User: My target is a DUF1653 domain-containing protein from the Patescibacteria group. Where does my antibody Fv sit on it?

Target: MKSLEIGAVYRHYKGTKVKVLFEAIQSETKEHLVIYMHLEDGIIWARPKHMFLENIILDGKEIERFEKIEQEILIKPR

Starting Fv: VH: EVQLVQSGAEVKKPGESLKISCKGSGYSFTSEWIGWVRQMPGKGLEWMGIIYPGNSDTRYSPSFQGQVTISADKSITTAYLQWSSLKASDTAMYYCARLRGSTLRSAYDLWGQGTLVTVSS VL: DIVMTQTPLSSPVTLGQPASISCRSSQSLELSNEDDYLSWLQQRPGQPPRLLIYEALLRESGVPDRFSGSGAGTDFTLKISRVEAEDVGVYYCMQSLELPFTFGGGTKVEIK

Computed backbone of the complex, before any changes:
């Protein structure tokens, strides 16, 4: 399984850009979660870590569900 | 081997009770949801409800709320679908299915073989 | 409840030719500009359903690559690039965005 990079920016295969904030463990199920923020609206989301890091098959090509991208291109000063 | 094995076919009369079973094996039973789906003869699929055996969190379709009871016994990795008083309209094939993972926004990736329930006077 | 509408009801096809099945939802199945929570199931005659496609686009492990999903939001398509005899059966879409989960009415694929 690929490693998650906390603080990195990722792009969902539909184009949505997110920043990984931290990992968490769901207290009832013990499932590992990725906590991340959508860069466009700042809303924070959680999803299972294995699902975040999963490769998928799209149009016959294996790609990442969330692809890590270069931070300088995407982060604007606040 | 990862599988869901359901109890055998049932022939019942209206007013009788029934409890059918779905035994999961080869995976962590308490870490994944188990749903129940009805298919009436010659008809499509109808979602009845779902249970998370790890904490017994149980959700019903409004169409089946109060009509059936969904339960699980995690010590024997078995989910149940239960009627207190069968009706002729309960005649159908009943499938159990595993929803992958601990979240509801997933897909049914594993299905039992089905249990045919026939209710006739 | 999210209503799922499938077309056509029946799709007779010649062996080796493509088949295309449409599914439309009464509201968007996309969550937050991310995944679409739509699945495609195959039910061969006398068998339980089988998962083919999840999240609208993603082929389940062990499913032949002649099966593909496309679409987003409210409009989705399952394609079989070259229909084989074993592909005969009824195909269902299902949404898992919100409870209660709901199925399309089914599309029967048969060889003509």
């Amino acid at each position: 399984m690929k490693s998650l990079e906390i603080g990195a920016v990722y792009r969902h295969y539909k184009g949505t850009k997110v920043k990984v904030l931290f990992e968490a463990i769901q207290s009832e199920t013990k499932e590992h979660l990725v906590i991340y923020m959508h860069l466009e609206d700042g809303i924070i989301w959680a999803r299972p870590k294995h699902m975040f890091l999963e490769n998928i098959i799209l149009d016959g090509k294996e790609i990442e569900r969330f692809e890590k991208i270069e931070q300088e291109i995407l982060i604007k000063p606040r | 081997e990862v599988q869901l094995v359901q109890s055998g076919a049932e022939v019942k009369k209206p007013g009788e009770s029934l409890k059918i079973s779905c035994k999961g094996s080869g995976y962590s039973f308490t870490s994944e949801w188990i749903g129940w789906v009805r298919q009436m003869p010659g008809k499509g699929l109808e979602w009845m409800g779902i249970i998370y055996p790890g904490n017994s969190d149980t959700r019903y379709s409004p169409s089946f709320q109060g009509q059936v009871t969904i339960s699980a016994d995690k010590s024997i990795t078995t989910a149940y679908l239960q009627w207190s008083s069968l009706k002729a309209s309960d005649t159908a094939m009943y499938y159990c299915a595993r929803l992958r993972g601990s979240t509801l926004r997933s897909a049914y990736d594993l299905w039992g073989q089905g249990t045919l329930v026939t209710v006739s006077s | 409840d999210i209503v799922m509408t499938q077309t056509p009801l029946s799709s007779p096809v010649t062996l080796g030719q493509p088949a295309s099945i449409s599914c439309r939802s009464s509201q968007s199945l996309e969550l937050s500009n991310e995944d679409d929570y739509l699945s495609w199931l195959q039910q061969r005659p006398g068998q339980p359903p089988r998962l083919l496609i999840y999240e609208a686009l993603l082929r389940e492990s062990g499913v032949p690559d002649r099966f593909s999903g496309s679409g987003a939001g409210t409009d989705f398509t399952l394609k079989i690039s070259r229909v084989e005899a074993e592909d005969v059966g009824v195909y269902y879409c299902m949404q898992s965005l919100e409870l209660p989960f709901t199925f399309g009415g089914g599309t029967k694929v048969e060889i003509k």

Advisor: The modelled site spans strands, loops and a little helix. It includes the target's basic Lys14, Arg47 and Arg65, acidic Glu31 and Glu54, and hydrophobic Trp45, Met51, Ile56 and Leu58. All structures and outcomes here are computed predictions, not measurements. Numbering is sequential along each chain, and antibody residues are marked heavy or light.

User: The starting Fv is the baseline, and its heavy Gly101 has no stable target contact. Is predicted binding weaker or stronger with heavy Gly101Tyr?

Advisor: Much stronger in the prediction, so this candidate becomes the baseline. The CDR-H3 tyrosine rests against target Met51 and Glu54 and hydrogen-bonds to Glu54 and Arg65. Light Glu55 also gains a hydrogen bond to target Tyr13, and light Arg59 pairs backbones with target Ile57. The ring probably fills space glycine leaves empty, while its hydroxyl reaches polar partners.

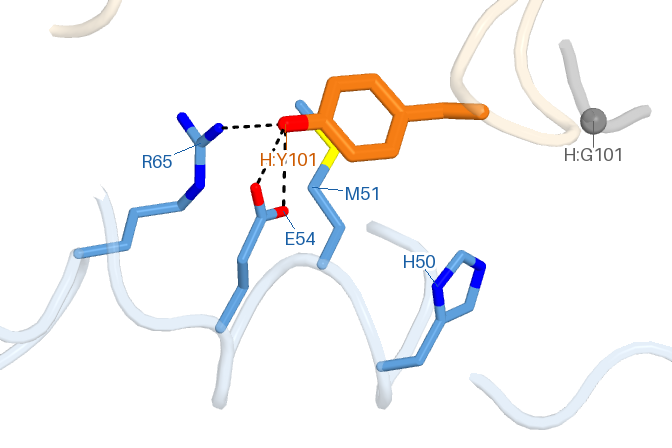
Heavy Gly101Tyr, old residue in gray and new in orange, with target His50, Met51, Glu54 and Arg65 in blue. Dashes in these pictures mark polar contacts in a single prediction; the description keeps to bonds found in a majority of the models.

User: Heavy Ser102 hydrogen-bonds to target Glu31, while light Glu60 has no regular partner. True or false: heavy Ser102Thr and light Glu60Leu, with the reversion heavy Tyr101Gly, weaken predicted binding.

Advisor: True, it is predicted to be far weaker. No reliable pose emerges, so new contacts are unknown. Losing the tyrosine is a plausible cause, though the other mutations may contribute.

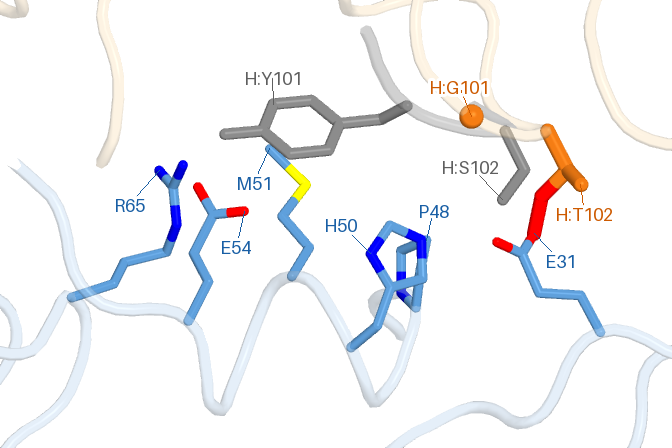
Heavy Tyr101Gly and Ser102Thr, with target Glu31, Met51, Glu54 and Arg65.

User: Is modelled binding lost when heavy Tyr101Gly comes with heavy Glu32Gln and light Glu60His? Neither glutamate consistently touches the target.

Advisor: Yes, predicted binding declines sharply. None of the new residues engages the target, the backbone bond to target Ile57 disappears, and heavy Arg100 sits near target Arg65, positive against positive. The missing tyrosine is again the likeliest explanation.

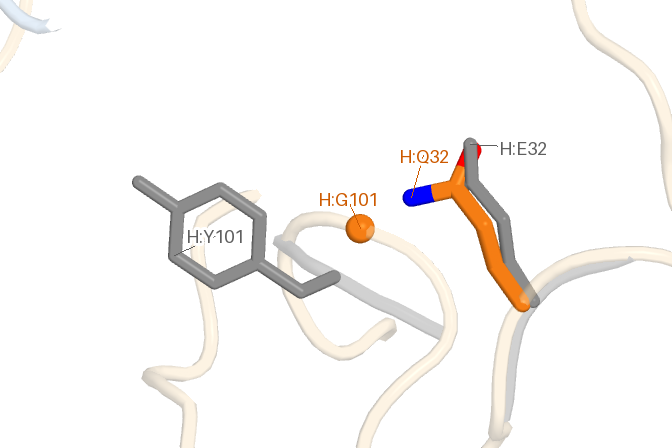
Heavy Tyr101Gly and Glu32Gln, with the baseline laid onto the candidate's pose.

User: Heavy Arg105 grazes target Met51, and light Ser32 lies against target Trp45. Should I expect a better binder if I order heavy Arg105Pro with light Ser32Asn?

Advisor: Yes, a better binder is predicted, and both join the baseline. The proline makes no lasting contact, the asparagine stays against target Trp45, and light Asp35 gains a hydrogen bond to target Tyr13. Proline may stiffen CDR-H3, but neither mutation can take sole credit.

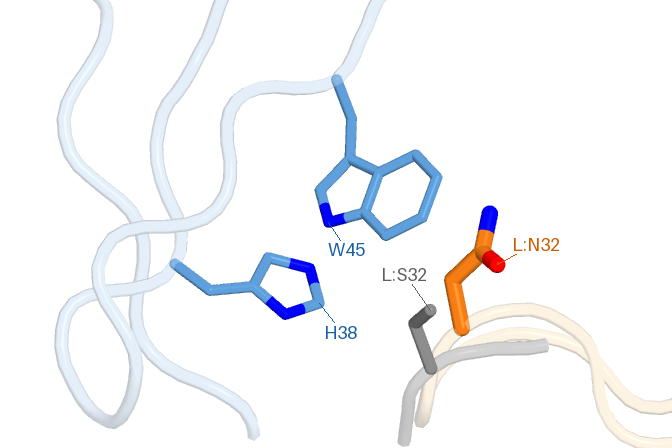
Light Ser32Asn, with target His38 and Trp45.

User: Predict the effect of heavy Tyr101Asp on complex formation. It replaces the side chain touching target Met51, Glu54 and Arg65.

Advisor: Complex formation is predicted to be strongly disfavoured, with no dependable pose. Aspartate presumably lacks the ring's reach and packing surface, and its charge may repel target Glu54.

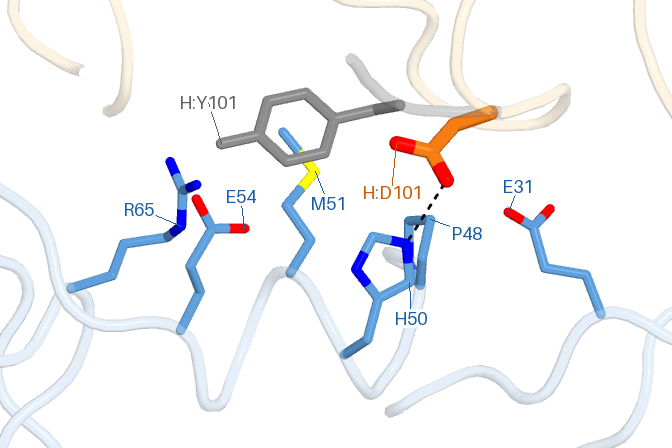
Heavy Tyr101Asp, with target His50, Met51, Glu54 and Arg65.

User: Heavy Asn55 has no settled contact, and light Asn33 makes a backbone hydrogen bond to target Thr16. Weaker or stronger in prediction: heavy Asn55Thr with light Asn33Pro?

Advisor: Predicted binding is much weaker. The threonine brushes target Glu28, and the proline trades the Thr16 bond for packing against target His38. Despite gains elsewhere, the salt bridges from heavy Arg100 to target Glu54 and from light Glu30 to target Lys14 go, as does light Asp35's bond to target His12. Proline's constrained backbone may reshape CDR-L1.

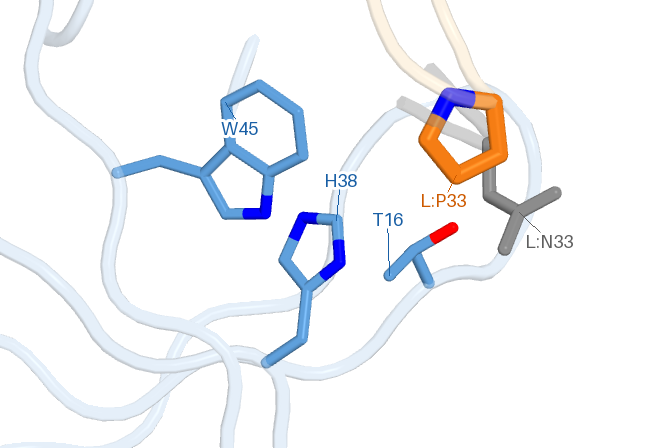
Light Asn33Pro, with target Thr16, His38 and Trp45.

User: True or false: light Asn33Pro paired with light Arg59Gln weakens predicted binding. The arginine packs against target Ile57 and pairs with its backbone.

Advisor: False; predicted binding barely shifts, and the baseline stays. Glutamine keeps both contacts, reasonably so, since backbone pairing needs no particular side chain. Proline again meets target His38, and the same salt bridges vanish, so those changes alone cannot explain the previous decline.

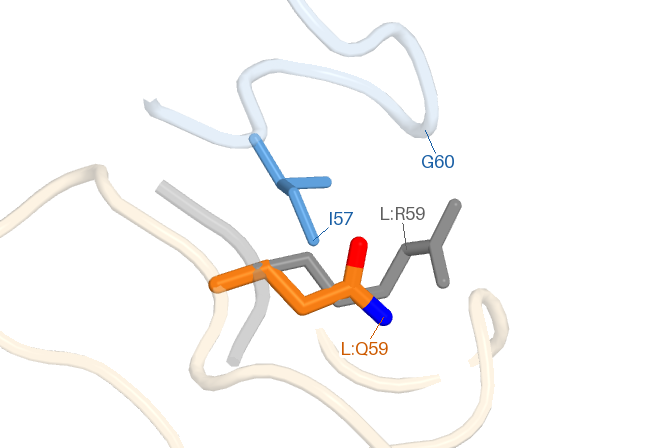
Light Arg59Gln, with target Ile57 and Gly60.

User: Is modelled binding lost with only heavy Asn55Thr, replacing that unengaged asparagine?

Advisor: No, it is predicted to be preserved, leaving the baseline unchanged. The threonine just skims target Glu28. The earlier decline therefore seems to involve light Pro33, with a cost that depends on the accompanying mutation.

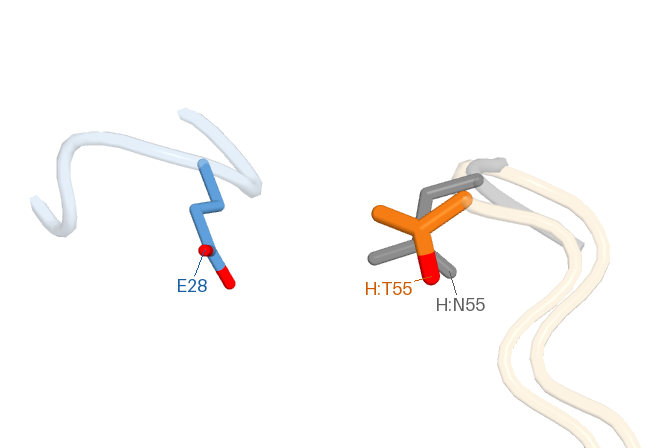
Heavy Asn55Thr, with target Glu28.

User: Would ordering heavy Tyr101Asp, light Asn33Pro and light Arg59Gln together give me a better predicted binder? The old residues meet the target around Glu54, Thr16 and Ile57, respectively.

Advisor: No, a far worse binder is expected. Aspartate scarcely reaches target Met51, and heavy-chain packing against target Thr29 and Pro48 is lost. Proline sits against target His38, and glutamine adds a bond to target Gly60's backbone. Since the light pair is about neutral, the aspartate is probably responsible.

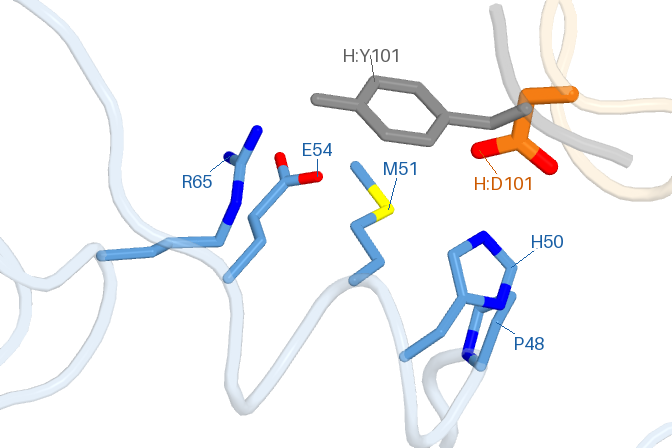
Heavy Tyr101Asp, with target Pro48, Met51, Glu54 and Arg65.

User: Light Asp35 hydrogen-bonds to target His12 and Tyr13 and forms salt bridges with target Arg47 and Arg65. Predict how light Asp35Leu affects complex formation.

Advisor: It is predicted to be heavily disfavoured. Leucine makes only glancing contact with target Lys14, Arg47, Met51 and Arg65. Although similar in shape, it offers neither charge nor side-chain hydrogen bonds, which this basic patch appears to need.

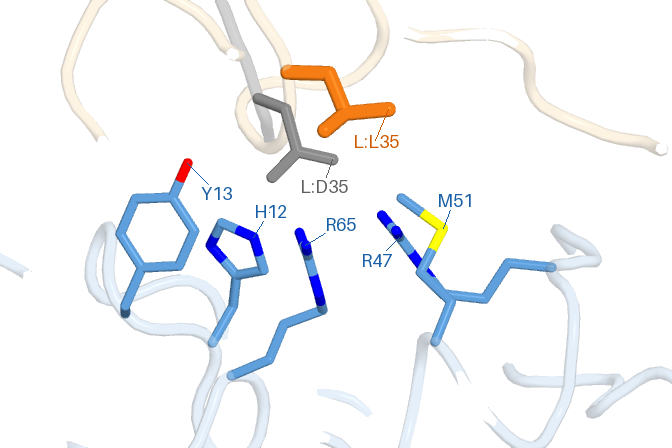
Light Asp35Leu, with target His12, Tyr13, Arg47 and Arg65.

User: Light Glu34 nestles among target His12, Tyr36 and His38, hydrogen-bonding to the latter two. It also has a salt bridge to target Arg47 and a backbone bond to target Lys14. Is predicted binding weaker or stronger with light Glu34Ser?

Advisor: Far weaker, as modelled. Serine retains only the backbone bond, and neighbouring light Glu30 and Asn33 lose their links to target Lys14 and Thr16. Glutamate's length and charge together probably anchor the loop.

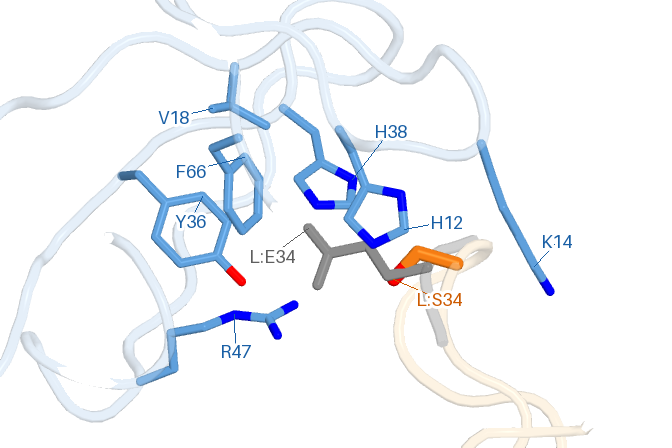
Light Glu34Ser, with target His12, Lys14, Tyr36, His38 and Arg47.

User: True or false: heavy Tyr101Gly with light Asn32Ser weakens predicted binding. The tyrosine touches target Met51, Glu54 and Arg65, and the asparagine touches target Trp45.

Advisor: True, predicted binding drops steeply. Serine still lies against target Trp45, but glycine holds nothing, and light-chain hydrogen bonds to target Tyr13 disappear. New packing by heavy Leu104 against target Arg47 and Pro48 apparently cannot replace the ring.

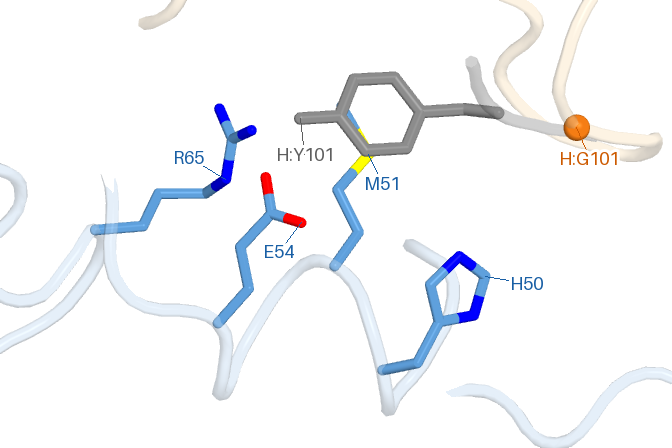
Heavy Tyr101Gly, with target His50, Met51, Glu54 and Arg65.

User: Light Asp36 forms a salt bridge with target Lys14. Is modelled binding lost with light Asp36Ile?

Advisor: Yes, a large decline is predicted. Isoleucine only brushes the lysine, while light Glu34 loses its backbone bond there and light Asp35 its bond to target His12. The salt bridge likely helps position this whole acidic stretch.

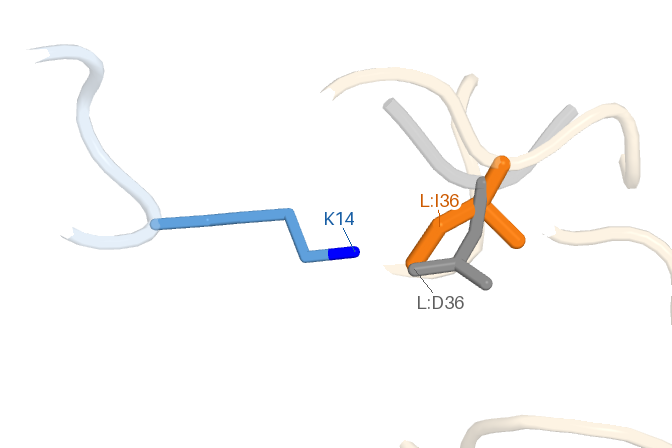
Light Asp36Ile, with target Lys14.

User: Light Tyr37 grazes target Arg47 and Met51, while light Leu58 packs against target Tyr13, Ile56 and Leu58. Would ordering light Tyr37Trp with light Leu58Ile give me a better predicted binder?

Advisor: No, a worse one is predicted. Tryptophan finds no stable contact, isoleucine keeps target Tyr13 and Ile56 but misses target Leu58, and light Glu55 loses its bond to target Tyr13. Isoleucine's branching may fit less well, though either mutation could be responsible.

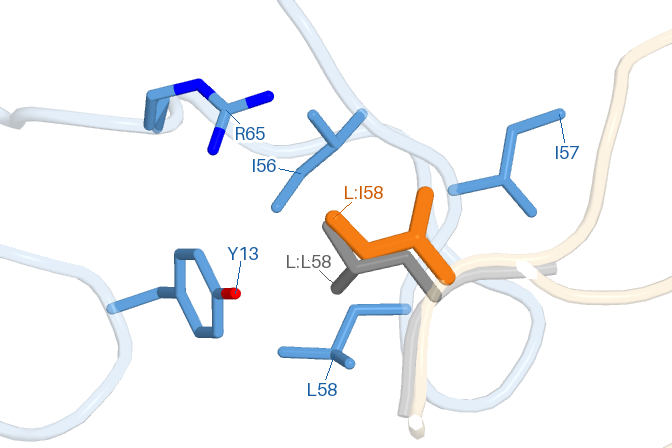
Light Leu58Ile, with target Tyr13, Ile56 and Leu58.

User: Predict complex formation with light Asn33Leu, Leu57Phe and Leu58Asp. The asparagine bonds to target Thr16, and both leucines lie on the patch around target Leu58.

Advisor: It is predicted to be strongly disfavoured, and the pose is too uncertain to read. Placing a charge against a hydrophobic patch is plausibly costly, but the three effects cannot be separated.

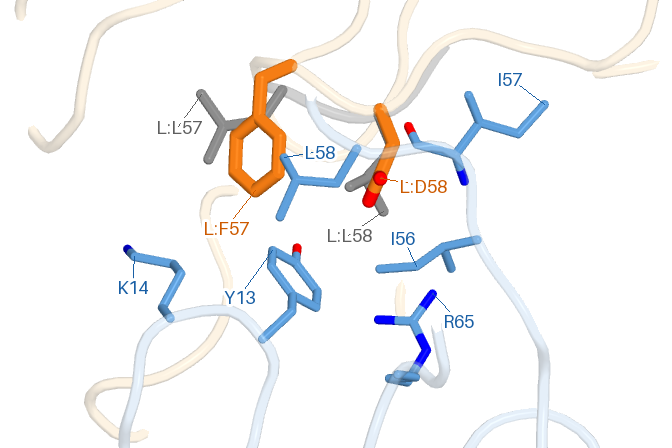
Light Leu58Asp and Leu57Phe laid onto the baseline's pose, with target Tyr13, Ile56 and Leu58.

User: Heavy Tyr52, in CDR-H2, rests on target Thr29. Weaker or stronger in prediction: heavy Tyr52Ile?

Advisor: Much weaker binding is expected. Isoleucine loses that contact, and heavy Tyr101 loses its packing against target Glu54 and its bond to target Arg65, although heavy Thr103 and Leu104 gain contacts. The ring at heavy 52 may therefore also help seat CDR-H3.

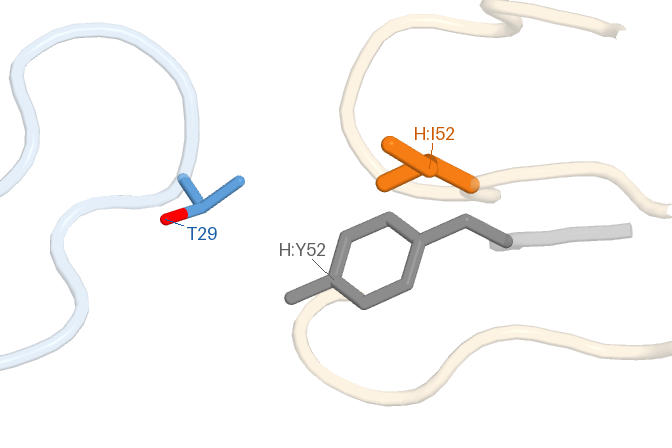
Heavy Tyr52Ile, with target Thr29.

User: True or false: heavy Asn55Thr, light Glu30Asp and light Arg59Gln weaken predicted binding. The asparagine is unengaged, the glutamate bridges to target Lys14, and the arginine contacts target Ile57.

Advisor: False, predicted binding is stronger, and this candidate becomes the baseline. Threonine makes no consistent contact, aspartate hardly reaches target Lys14, and glutamine preserves the Ile57 contacts. Heavy Arg100's bridge to target Glu54 and light Asp35's bond to target Tyr13 are lost. The contacts don't explain the gain, and no single mutation can be credited.

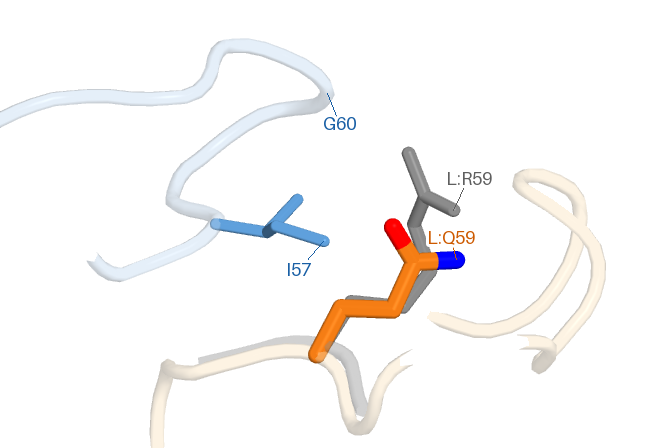
Light Arg59Gln, with target Ile57 and Gly60.

User: Which design is best overall?

Advisor: That last candidate: VH: EVQLVQSGAEVKKPGESLKISCKGSGYSFTSEWIGWVRQMPGKGLEWMGIIYPGTSDTRYSPSFQGQVTISADKSITTAYLQWSSLKASDTAMYYCARLRYSTLPSAYDLWGQGTLVTVSS VL: DIVMTQTPLSSPVTLGQPASISCRSSQSLDLNNEDDYLSWLQQRPGQPPRLLIYEALLQESGVPDRFSGSGAGTDFTLKISRVEAEDVGVYYCMQSLELPFTFGGGTKVEIK

It carries heavy Asn55Thr, Gly101Tyr and Arg105Pro, plus light Glu30Asp, Ser32Asn and Arg59Gln. It is predicted to bind far better than the starting Fv, with a confidently modelled interface.

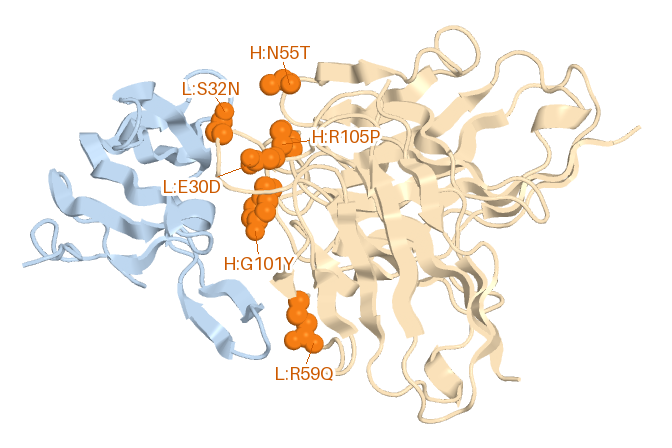
The final complex, target in pale blue and binder in pale orange, with side chains that differ from the start as orange spheres.

User: What does this target want from a binder?

Advisor: The predictions favour an acidic CDR-L1: light Glu34 reaching target Tyr36, His38 and Arg47, light Asp35 between target Arg47 and Arg65, and light Asp36 beside target Lys14. They also favour tyrosine at heavy 101, combining packing with hydrogen bonds around target Met51, Glu54 and Arg65, and at heavy 52, against target Thr29.

Leucines at light 57 and 58 appear to suit the hydrophobic patch, though that evidence comes from combined mutations. Light 59 pairs backbones with target Ile57 as either arginine or glutamine.

The predictions argue against neutral replacements in the acidic stretch, glycine or aspartate at heavy 101, and isoleucine at heavy 52. Less certainly, they discourage proline at light 33 and a negative charge at light 58.